Side-chain substitutions in a nanobody against a bacterial M15C peptidase domain

The target was a bacterial Peptidase M15C domain-containing protein, or possibly one domain of it: MTLRQKQSLFARLICELIPHIFDQGYEVTLGDAWAKSGHCKNSNHYIRLAIDLNLFKDGKYLTDTESHKPFGEYWESLHPLCAWGGRFSQPDGNHYSLKHNGRA

The binder was a nanobody (VHH) with this starting sequence: QVQLQESGGGLVQPGGSLRLSCAASGFTVSNYPMSWVRQAPGEGREWVSSILPYSGLTYYADSVKGRFTIARDNVKNTLYLLMDSLKSDDTAVYYCAKLAPSSSGYSPNFYWGQGTQVTVSS

Modelled complex:
């Protein structure tokens, strides 16, 4: 699968995740989907294979990894390439990505 | 209580076809990612195919693409795997899964059926 094909797949899978979040009674805004800096070296944000999601419930901004966990696990179930930042050694619970060349 | 019951396996010659079924209870199959996973003798589990709830998007492992078709019947609450052009490498126990095992190997909310044996030999 080429990088462009993964980018297209990523976009389609985000369209599965976002409606699920709203159906569960949460709201989300989109954070970084593409960046040139401000993330870890070789970040999948730099190749458009990652997005940060800002999670809300009843108007309250939820920043903790545990709040993201149901949606992280849902994301992981969508495709073998899906990776959720809450599994990282330095947890990044708002980070949703596809694996590419050993990186998430 | 979530339950999954696979059926339709059997012995078939190379080039043959089978249709696997997975009857689900305790949840609605169209509301979740649903997957087929297989395990060959002495091997780990291999993801085969998934169907997604919102788009109905289907996708397949490279090893089965173009030969297998995943489908669901929302009235019968049943998942299917249509397998064509079967090869000896397709010999495995096939499992239906809610929320599929990811390649990360971590999914505490997924469920398996008991599996159905598919054997492809001449």
């Amino acid at each position: 699968m080429t990088l462009r094909q993964k980018q297209s797949l990523f976009a389609r899978l985000i369209c599965e995740l976002i409606p699920h979040i709203f159906d569960q009674g949460y709201e989300v805004t989109l954070g970084d989907a593409w960046a040139k800096s401000g993330h870890c070296k070789n970040s999948n944000h730099y190749i458009r294979l990652a997005i940060d999601l800002n999670l809300f419930k009843d108007g309250k901004y939820l920043t903790d990894t545990e709040s993201h966990k149901p949606f992280g696990e849902y994301w992981e179930s969508l495709h073998p390439l899906c990776a959720w930042g809450g599994r990282f050694s330095q947890p990044d619970g708002n980070h949703y990505s596809l694996k590419h060349n050993g990186r998430a | 209580q979530v339950q999954l019951q696979e059926s339709g396996g059997g012995l078939v010659q190379p080039g043959g076809s089978l249709r696997l079924s997975c009857a689900a209870s305790g949840f609605t199959v169209s509301n979740y990612p649903m997957s087929w996973v297989r395990q060959a003798p002495g091997e780990g589990r291999e993801w085969v195919s998934s169907i997604l709830p919102y788009s109905g998007l289907t996708y397949y492992a490279d090893s089965v693409k173009g030969r297998f078709t995943i489908a669901r019947d929302n009235v019968k609450n049943t998942l299917y795997l249509l397998m064509d052009s079967l090869k000896s490498d397709d010999t495995a126990v096939y499992y239906c899964a809610k929320l599929a095992p990811s390649s990360s190997g971590y999914s505490p909310n997924f469920y398996w059926g008991q599996g159905t044996q598919v054997t492809v030999s001449s």

Residues are numbered sequentially along each chain, without an antibody numbering scheme. The site lay mainly on two helical stretches of the target, one bearing R12, E16, P19, H20 and D23, the other running from E73 to L78 and leading into a loop at H79 and P80. Binding was never measured, and every structure and outcome described here is a computed prediction.

In the starting design, the binder's CDR2 covered the first stretch and reached across to target L78 and H79. P33 of CDR1 and several CDR3 residues lay along the second, while framework W47 rested on target P80. Each variant was made from and compared with the baseline, meaning the best design up to that point, initially the starting one.

The double substitution P33V/P53R was predicted to destabilize the complex severely. Binder P33 had rested against target Y74 and L78, while P53 in CDR2 only grazed E16 and Y74. The variant could not be placed reliably on the target. Losing two prolines may have loosened the loops, or arginine may have been too large, but the effects could not be separated.

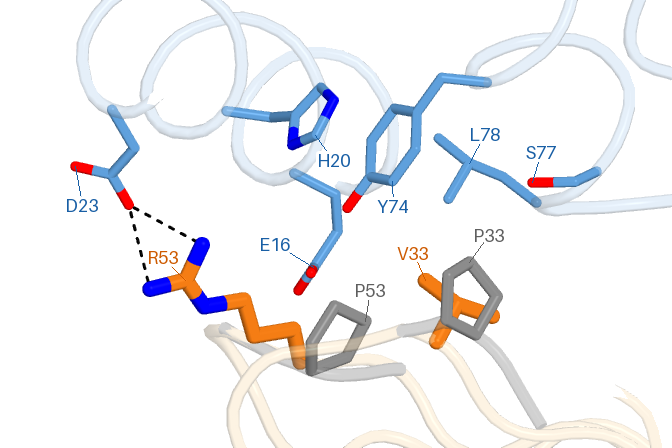
P33V/P53R is shown near target E16, Y74 and L78, with old side chains in gray, new ones in orange and target residues in blue. Here and below, any dashes link polar atoms that lie close in one sampled model; only those that persist from model to model count as bonds in the text.

With Y54W/S55D in CDR2, the prediction was a large loss of stability. Binder Y54 had lain against target E16, P19, H20 and D23, hydrogen bonding to D23 and, through its backbone, to E16. S55 had also hydrogen bonded to E16. No dependable arrangement emerged, though an aspartate beside that glutamate would plausibly be repelled.

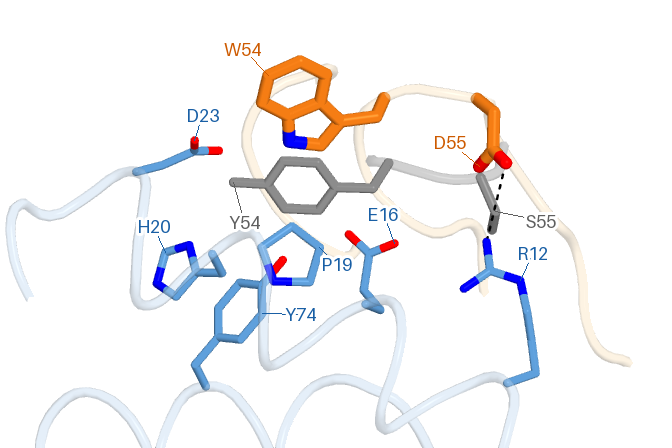
Y54W/S55D is shown with target R12, E16, P19, H20 and D23.

Y54W alone was predicted to destabilize the complex, though less than the pair. Its placement was again uncertain. Tryptophan keeps an aromatic surface but is bulkier and lacks the tyrosine hydroxyl, so it probably suited the space by target D23 poorly. The comparison also suggested that S55D had added a penalty of its own.

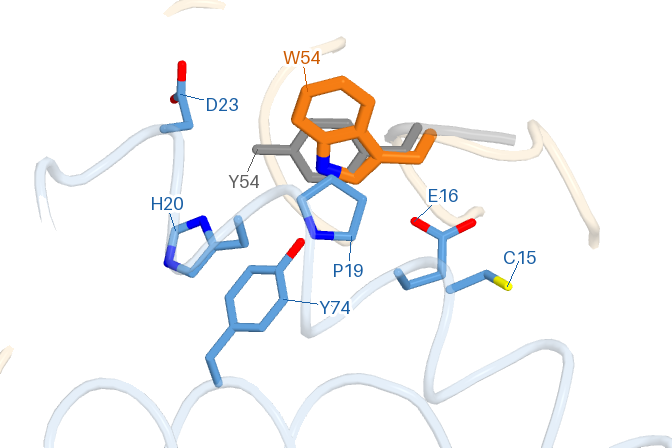
Y54W is shown among target E16, P19, H20 and D23.

Y54T/L99Q strongly destabilized the modelled complex. It removed the binder's ring from target P19 and H20 and put a polar amide in place of the CDR3 leucine that had leaned on target S77. Both substitutions may have cost nonpolar packing, but there was no trustworthy structure in which to check.

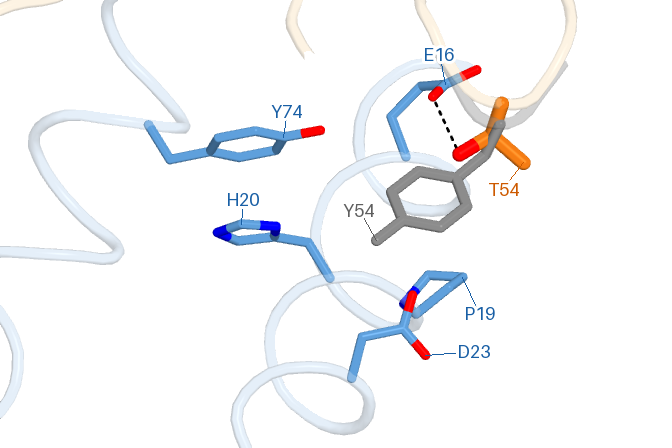
Y54T is shown beside target E16, P19, H20 and D23.

For S55R/S103L, predicted stability was essentially unchanged, and the baseline was kept. Binder S55 gave up its hydrogen bonds to target E16, and S103 in CDR3 lost those to target K99 and the P80 backbone. Neither replacement found a lasting partner. Elsewhere, binder Y59 gained packing against target L9 and L13, and binder P101 against S77, which may have offset the losses.

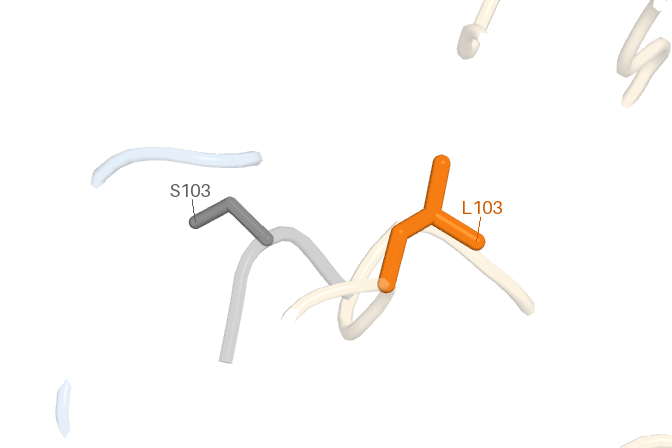
S103L is shown with the old binder superimposed on the new pose.

L52K/S104T was predicted to destabilize the complex greatly. Binder L52 in CDR2 had sat against target E16 and L78, bridging the two helical stretches, whereas S104 in CDR3 only brushed target E76 and K99. The new contacts could not be established. Lysine might seem a natural partner for E16, but burying its charge next to L78 could cost more than a salt bridge would return.

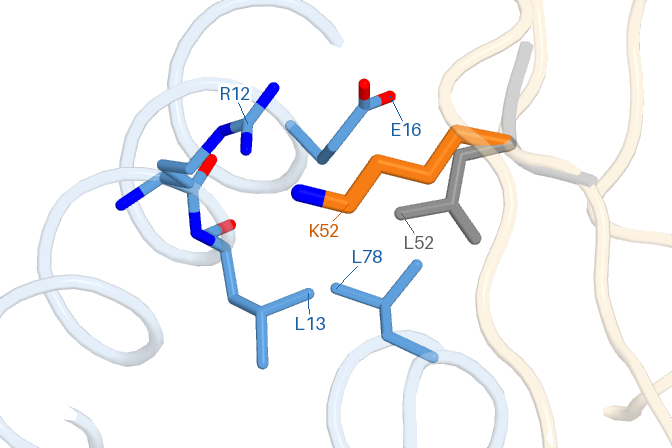
L52K is shown near target L13, E16 and L78, with the variant superimposed on the earlier pose.

A100H, in CDR3, probably destabilized the complex, although the prediction left some doubt. Alanine had made only glancing contact with target S77. Histidine packed against S77 and P80 and formed a backbone-to-backbone hydrogen bond with S77. These added contacts did not explain the outcome, and the substitution was not kept.

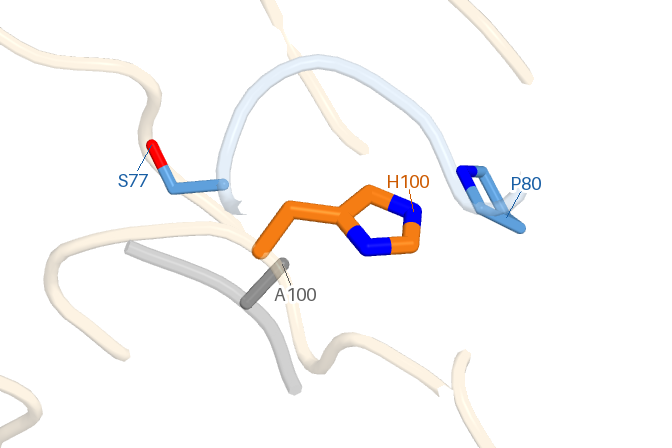
A100H is shown next to target S77 and P80.

L52F brought a large predicted destabilization. The leucine's fit against target E16 and L78 gave way to a binder with no well-defined position. Since phenylalanine is also hydrophobic, this single substitution suggested that size and shape mattered here as well as nonpolar character.

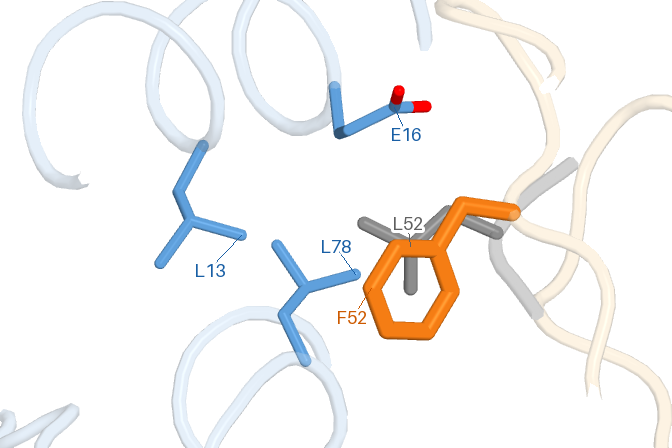
L52F is shown with target L13, E16 and L78.

The pair L52I/S102D was also computed to destabilize the complex sharply, leaving no reliable view of the interface. Isoleucine matches leucine in size but branches closer to the backbone, which may have spoiled the fit at target L78. Binder S102 in CDR3 had touched target E76, so aspartate there may have brought like charges together. Either could have been responsible.

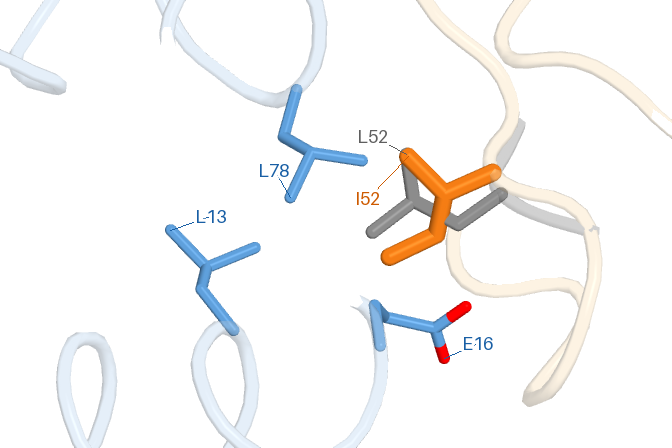
L52I is shown beside target L13, E16 and L78.

Y54N/Y106F lowered the predicted stability of the complex. Binder Y106 in CDR3 had scarcely reached target E73, whereas Y54 had spread from E16 to D23. Asparagine can hydrogen bond but lacks the reach and broad face of tyrosine. That was a plausible cause, although the variant's placement was unresolved and Y106F was not tested alone.

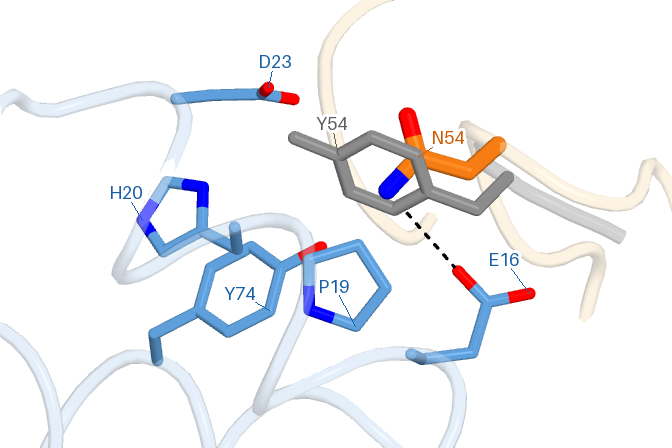
Y54N is shown near target E16, P19, H20 and D23.

When L52F/S55M was modelled, the complex was heavily destabilized and had no convincing geometry. Methionine removed the binder hydroxyl next to target E16. However, L52F alone had already carried a large penalty, so little could be learned about methionine at position 55.

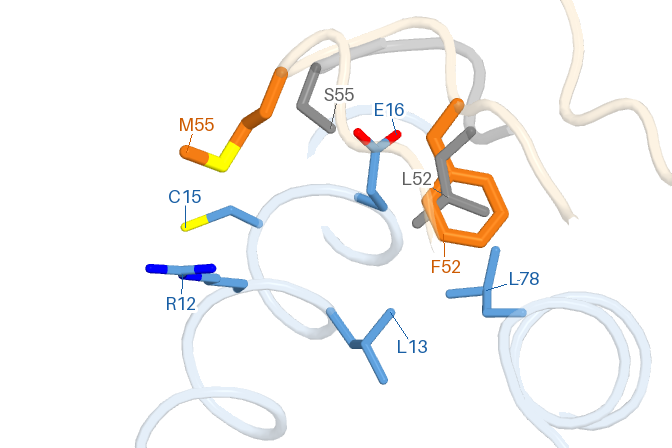
L52F/S55M is shown with target R12, L13, C15, E16 and L78.

P53I/S55R was predicted to make the complex much less stable. Both binder residues had sat by target E16, and neither replacement could be located with confidence. Because S55R had been tolerated alongside S103L, suspicion fell on P53I, though it was not isolated. A proline that hardly meets the target may still hold its neighbors, here L52 and Y54, in position.

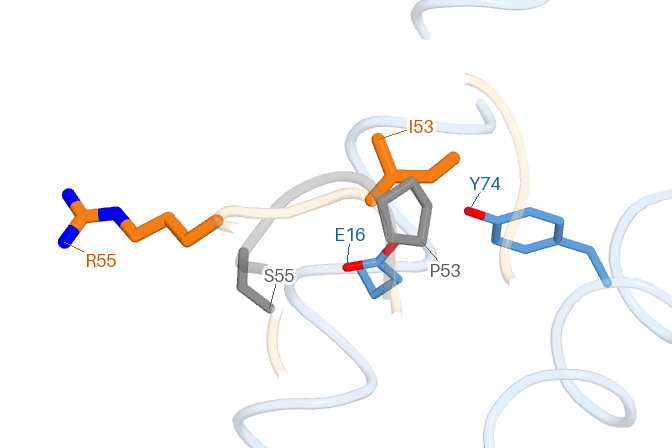
P53I/S55R is shown beside target E16 and Y74.

S103R/S104R made no appreciable difference to predicted stability and was not carried forward. Binder S103 lost its hydrogen bonds to target P80 and K99, and neither arginine engaged the target consistently. This part of CDR3 seemed to contribute little, perhaps leaving long side chains free to face solvent.

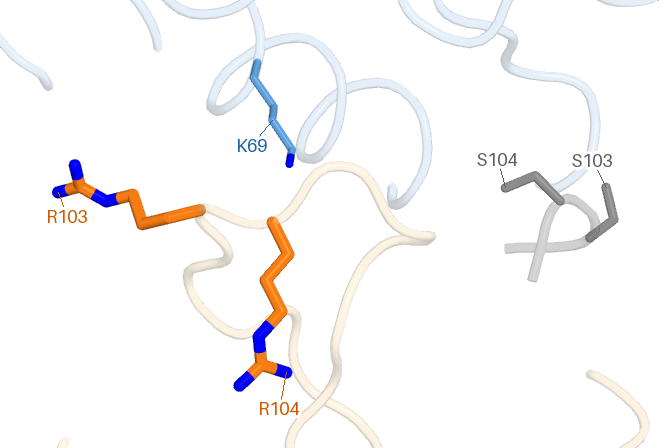
S103R/S104R is shown with target K69, with the old binder superimposed on the new pose.

S55T/S107G was predicted to stabilize the complex greatly and became the baseline. Binder T55 kept the hydrogen bonds to target E16 and added packing against C15 and E16, as suits a residue that retains serine's hydroxyl and gains a methyl group. Position 107 in CDR3 had no persistent target contact before or after, and the hydrogen bond from binder S103 to target K99 disappeared. Threonine offered the more visible explanation, but glycine could have helped CDR3 settle, so the gain belonged to the pair.

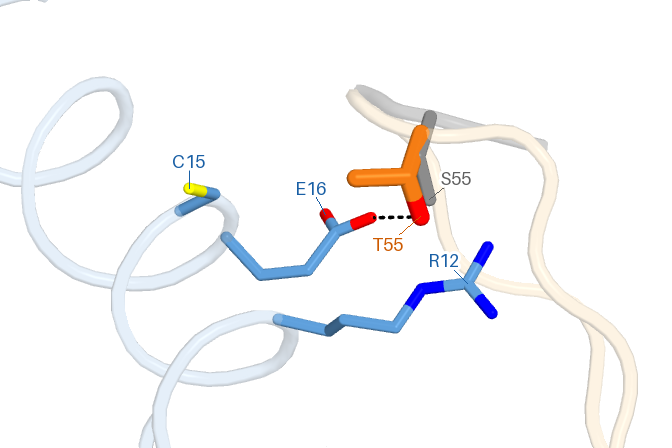
S55T is shown with target R12, C15 and E16.

Y59A, in CDR2, stabilized the modelled complex and was added to the baseline. The tyrosine had hydrogen bonded to the backbone of target L78 and H79 in the starting design, but after S55T/S107G it only rested against H79. Alanine hardly reached that residue. The contacts did not account for the gain, though removing a bulky ring may have eased crowding.

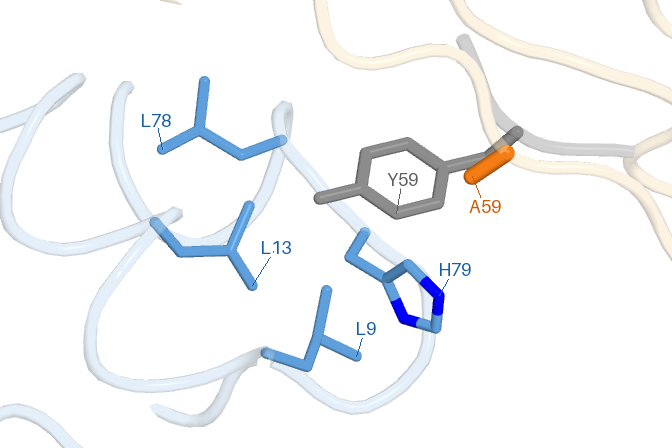
Y59A is shown near target L9, L13, L78 and H79.

With L99F/S102L, the complex was predicted to be about as stable as before, so the baseline stood. Binder F99 lay against target Y74 and S77, just as leucine did in this baseline. Position 102 traded a hydrogen bond to target E73 for a backbone-to-backbone one with E76 and packing against S77, H79 and P80. Binder S103 also gained contacts with E76 and P80. CDR3 had apparently exchanged one workable arrangement for another.

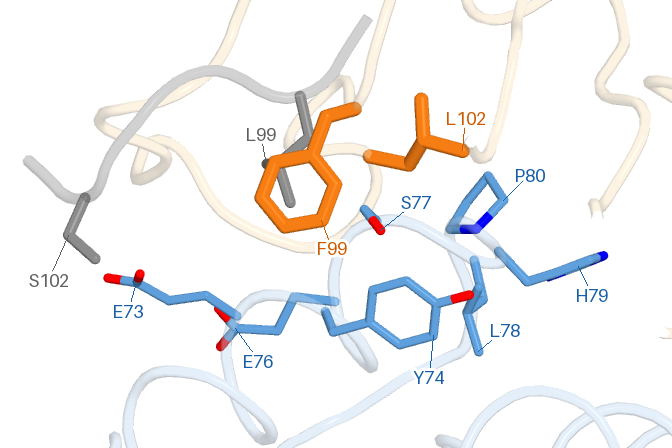
L99F/S102L is shown along target E73, Y74, E76, S77 and P80, with the old binder superimposed on the new pose.

P53G/S102N caused a steep drop in predicted stability. Binder G53 gained a backbone hydrogen bond to target E16, but N102 lost the serine's bond to E73 and only skimmed E76. The binder shifted, breaking the packing of its W47 on target P80 and its P108 on target E73. This again fitted a structural role for P53, with the caveat that a second substitution was present.

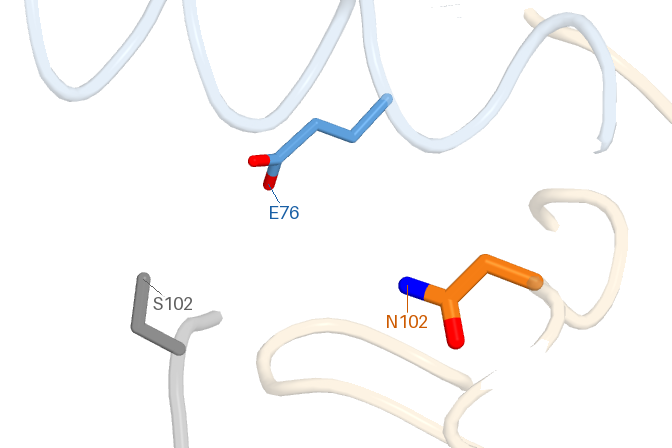
S102N is shown by target E76, with the old binder superimposed on the new pose.

L57S, in CDR2, was predicted to destabilize the complex substantially. Leucine had packed against target R12, which serine could hardly reach. Arginine has a long hydrocarbon stem beneath its charged tip, and a small polar residue probably left that surface uncovered.

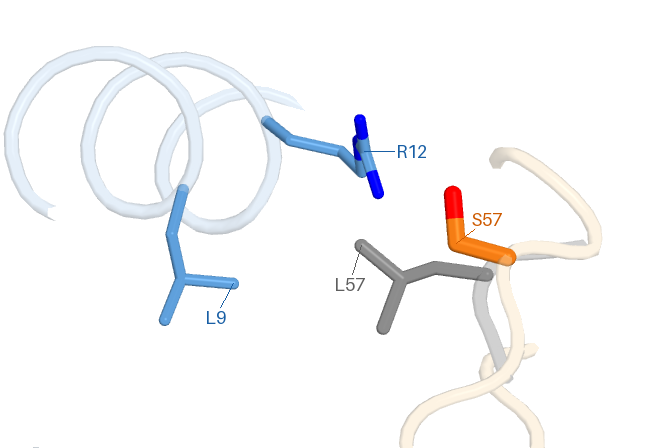
L57S is shown beside target L9 and R12.

L57F/S104D was predicted to stabilize the complex and was adopted. Binder F57 kept the contact with target R12 and extended its packing to L9, while position 104 remained at the fringe of target K69. A larger nonpolar surface at 57 would fit the L57S result. Still, aspartate might have drawn weakly on the lysine's charge, and neither substitution was tested alone.

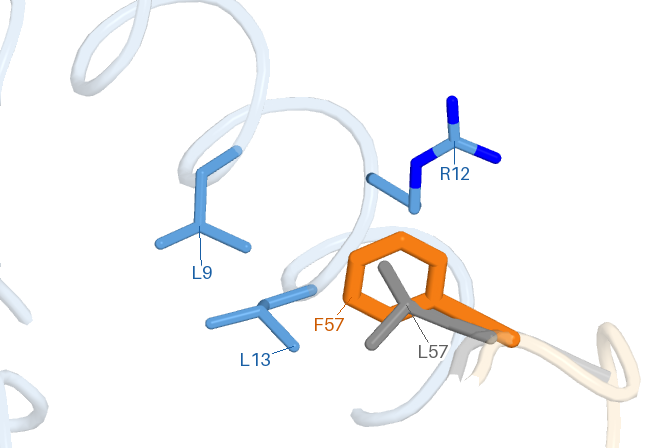
L57F is shown with target L9, R12 and L13.

The best design overall carried S55T/L57F/Y59A/S104D/S107G: QVQLQESGGGLVQPGGSLRLSCAASGFTVSNYPMSWVRQAPGEGREWVSSILPYTGFTAYADSVKGRFTIARDNVKNTLYLLMDSLKSDDTAVYYCAKLAPSSDGYGPNFYWGQGTQVTVSS

Its complex was predicted to be far more stable than that of the starting design, and its interface was modelled with confidence.

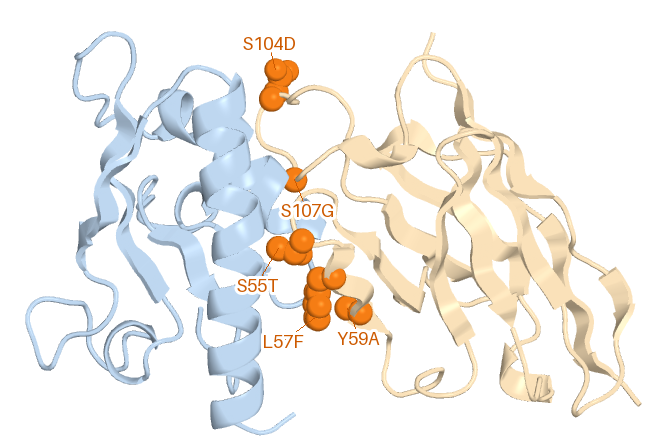
The whole final complex is shown with the target in pale blue, the binder in pale orange and the side chains that differ from the start as orange spheres.

Against this target, the predictions favored a closely fitted CDR2 centered on target E16. That meant leucine at binder position 52 against E16 and L78, proline retained at 53, and tyrosine at 54 to cover P19 and H20 and hydrogen bond to D23. They favored a large hydrophobic residue at 57 over target R12 and L9, and alanine over tyrosine at 59. Threonine at 55, which both packed against and hydrogen bonded to E16, was favored in combination with glycine at 107.

The rest of the final interface came from binder P33 on target Y74 and L78, W47 on target P80, and CDR3. There, binder L99, P108 and F110 packed along the target from E73 to S77, while S102 and the S103 backbone hydrogen bonded to target E73 and K69, respectively. Binder positions 103 and 104 accepted quite different side chains, and extra CDR3 contacts did not by themselves improve predicted stability. The clearest things to avoid were phenylalanine at 52, tryptophan at 54, a small polar residue at 57 and, probably, a negative charge at 55 beside target E16. Every other variant that replaced binder L52, P53 or Y54 was also disfavored, although each carried a second substitution.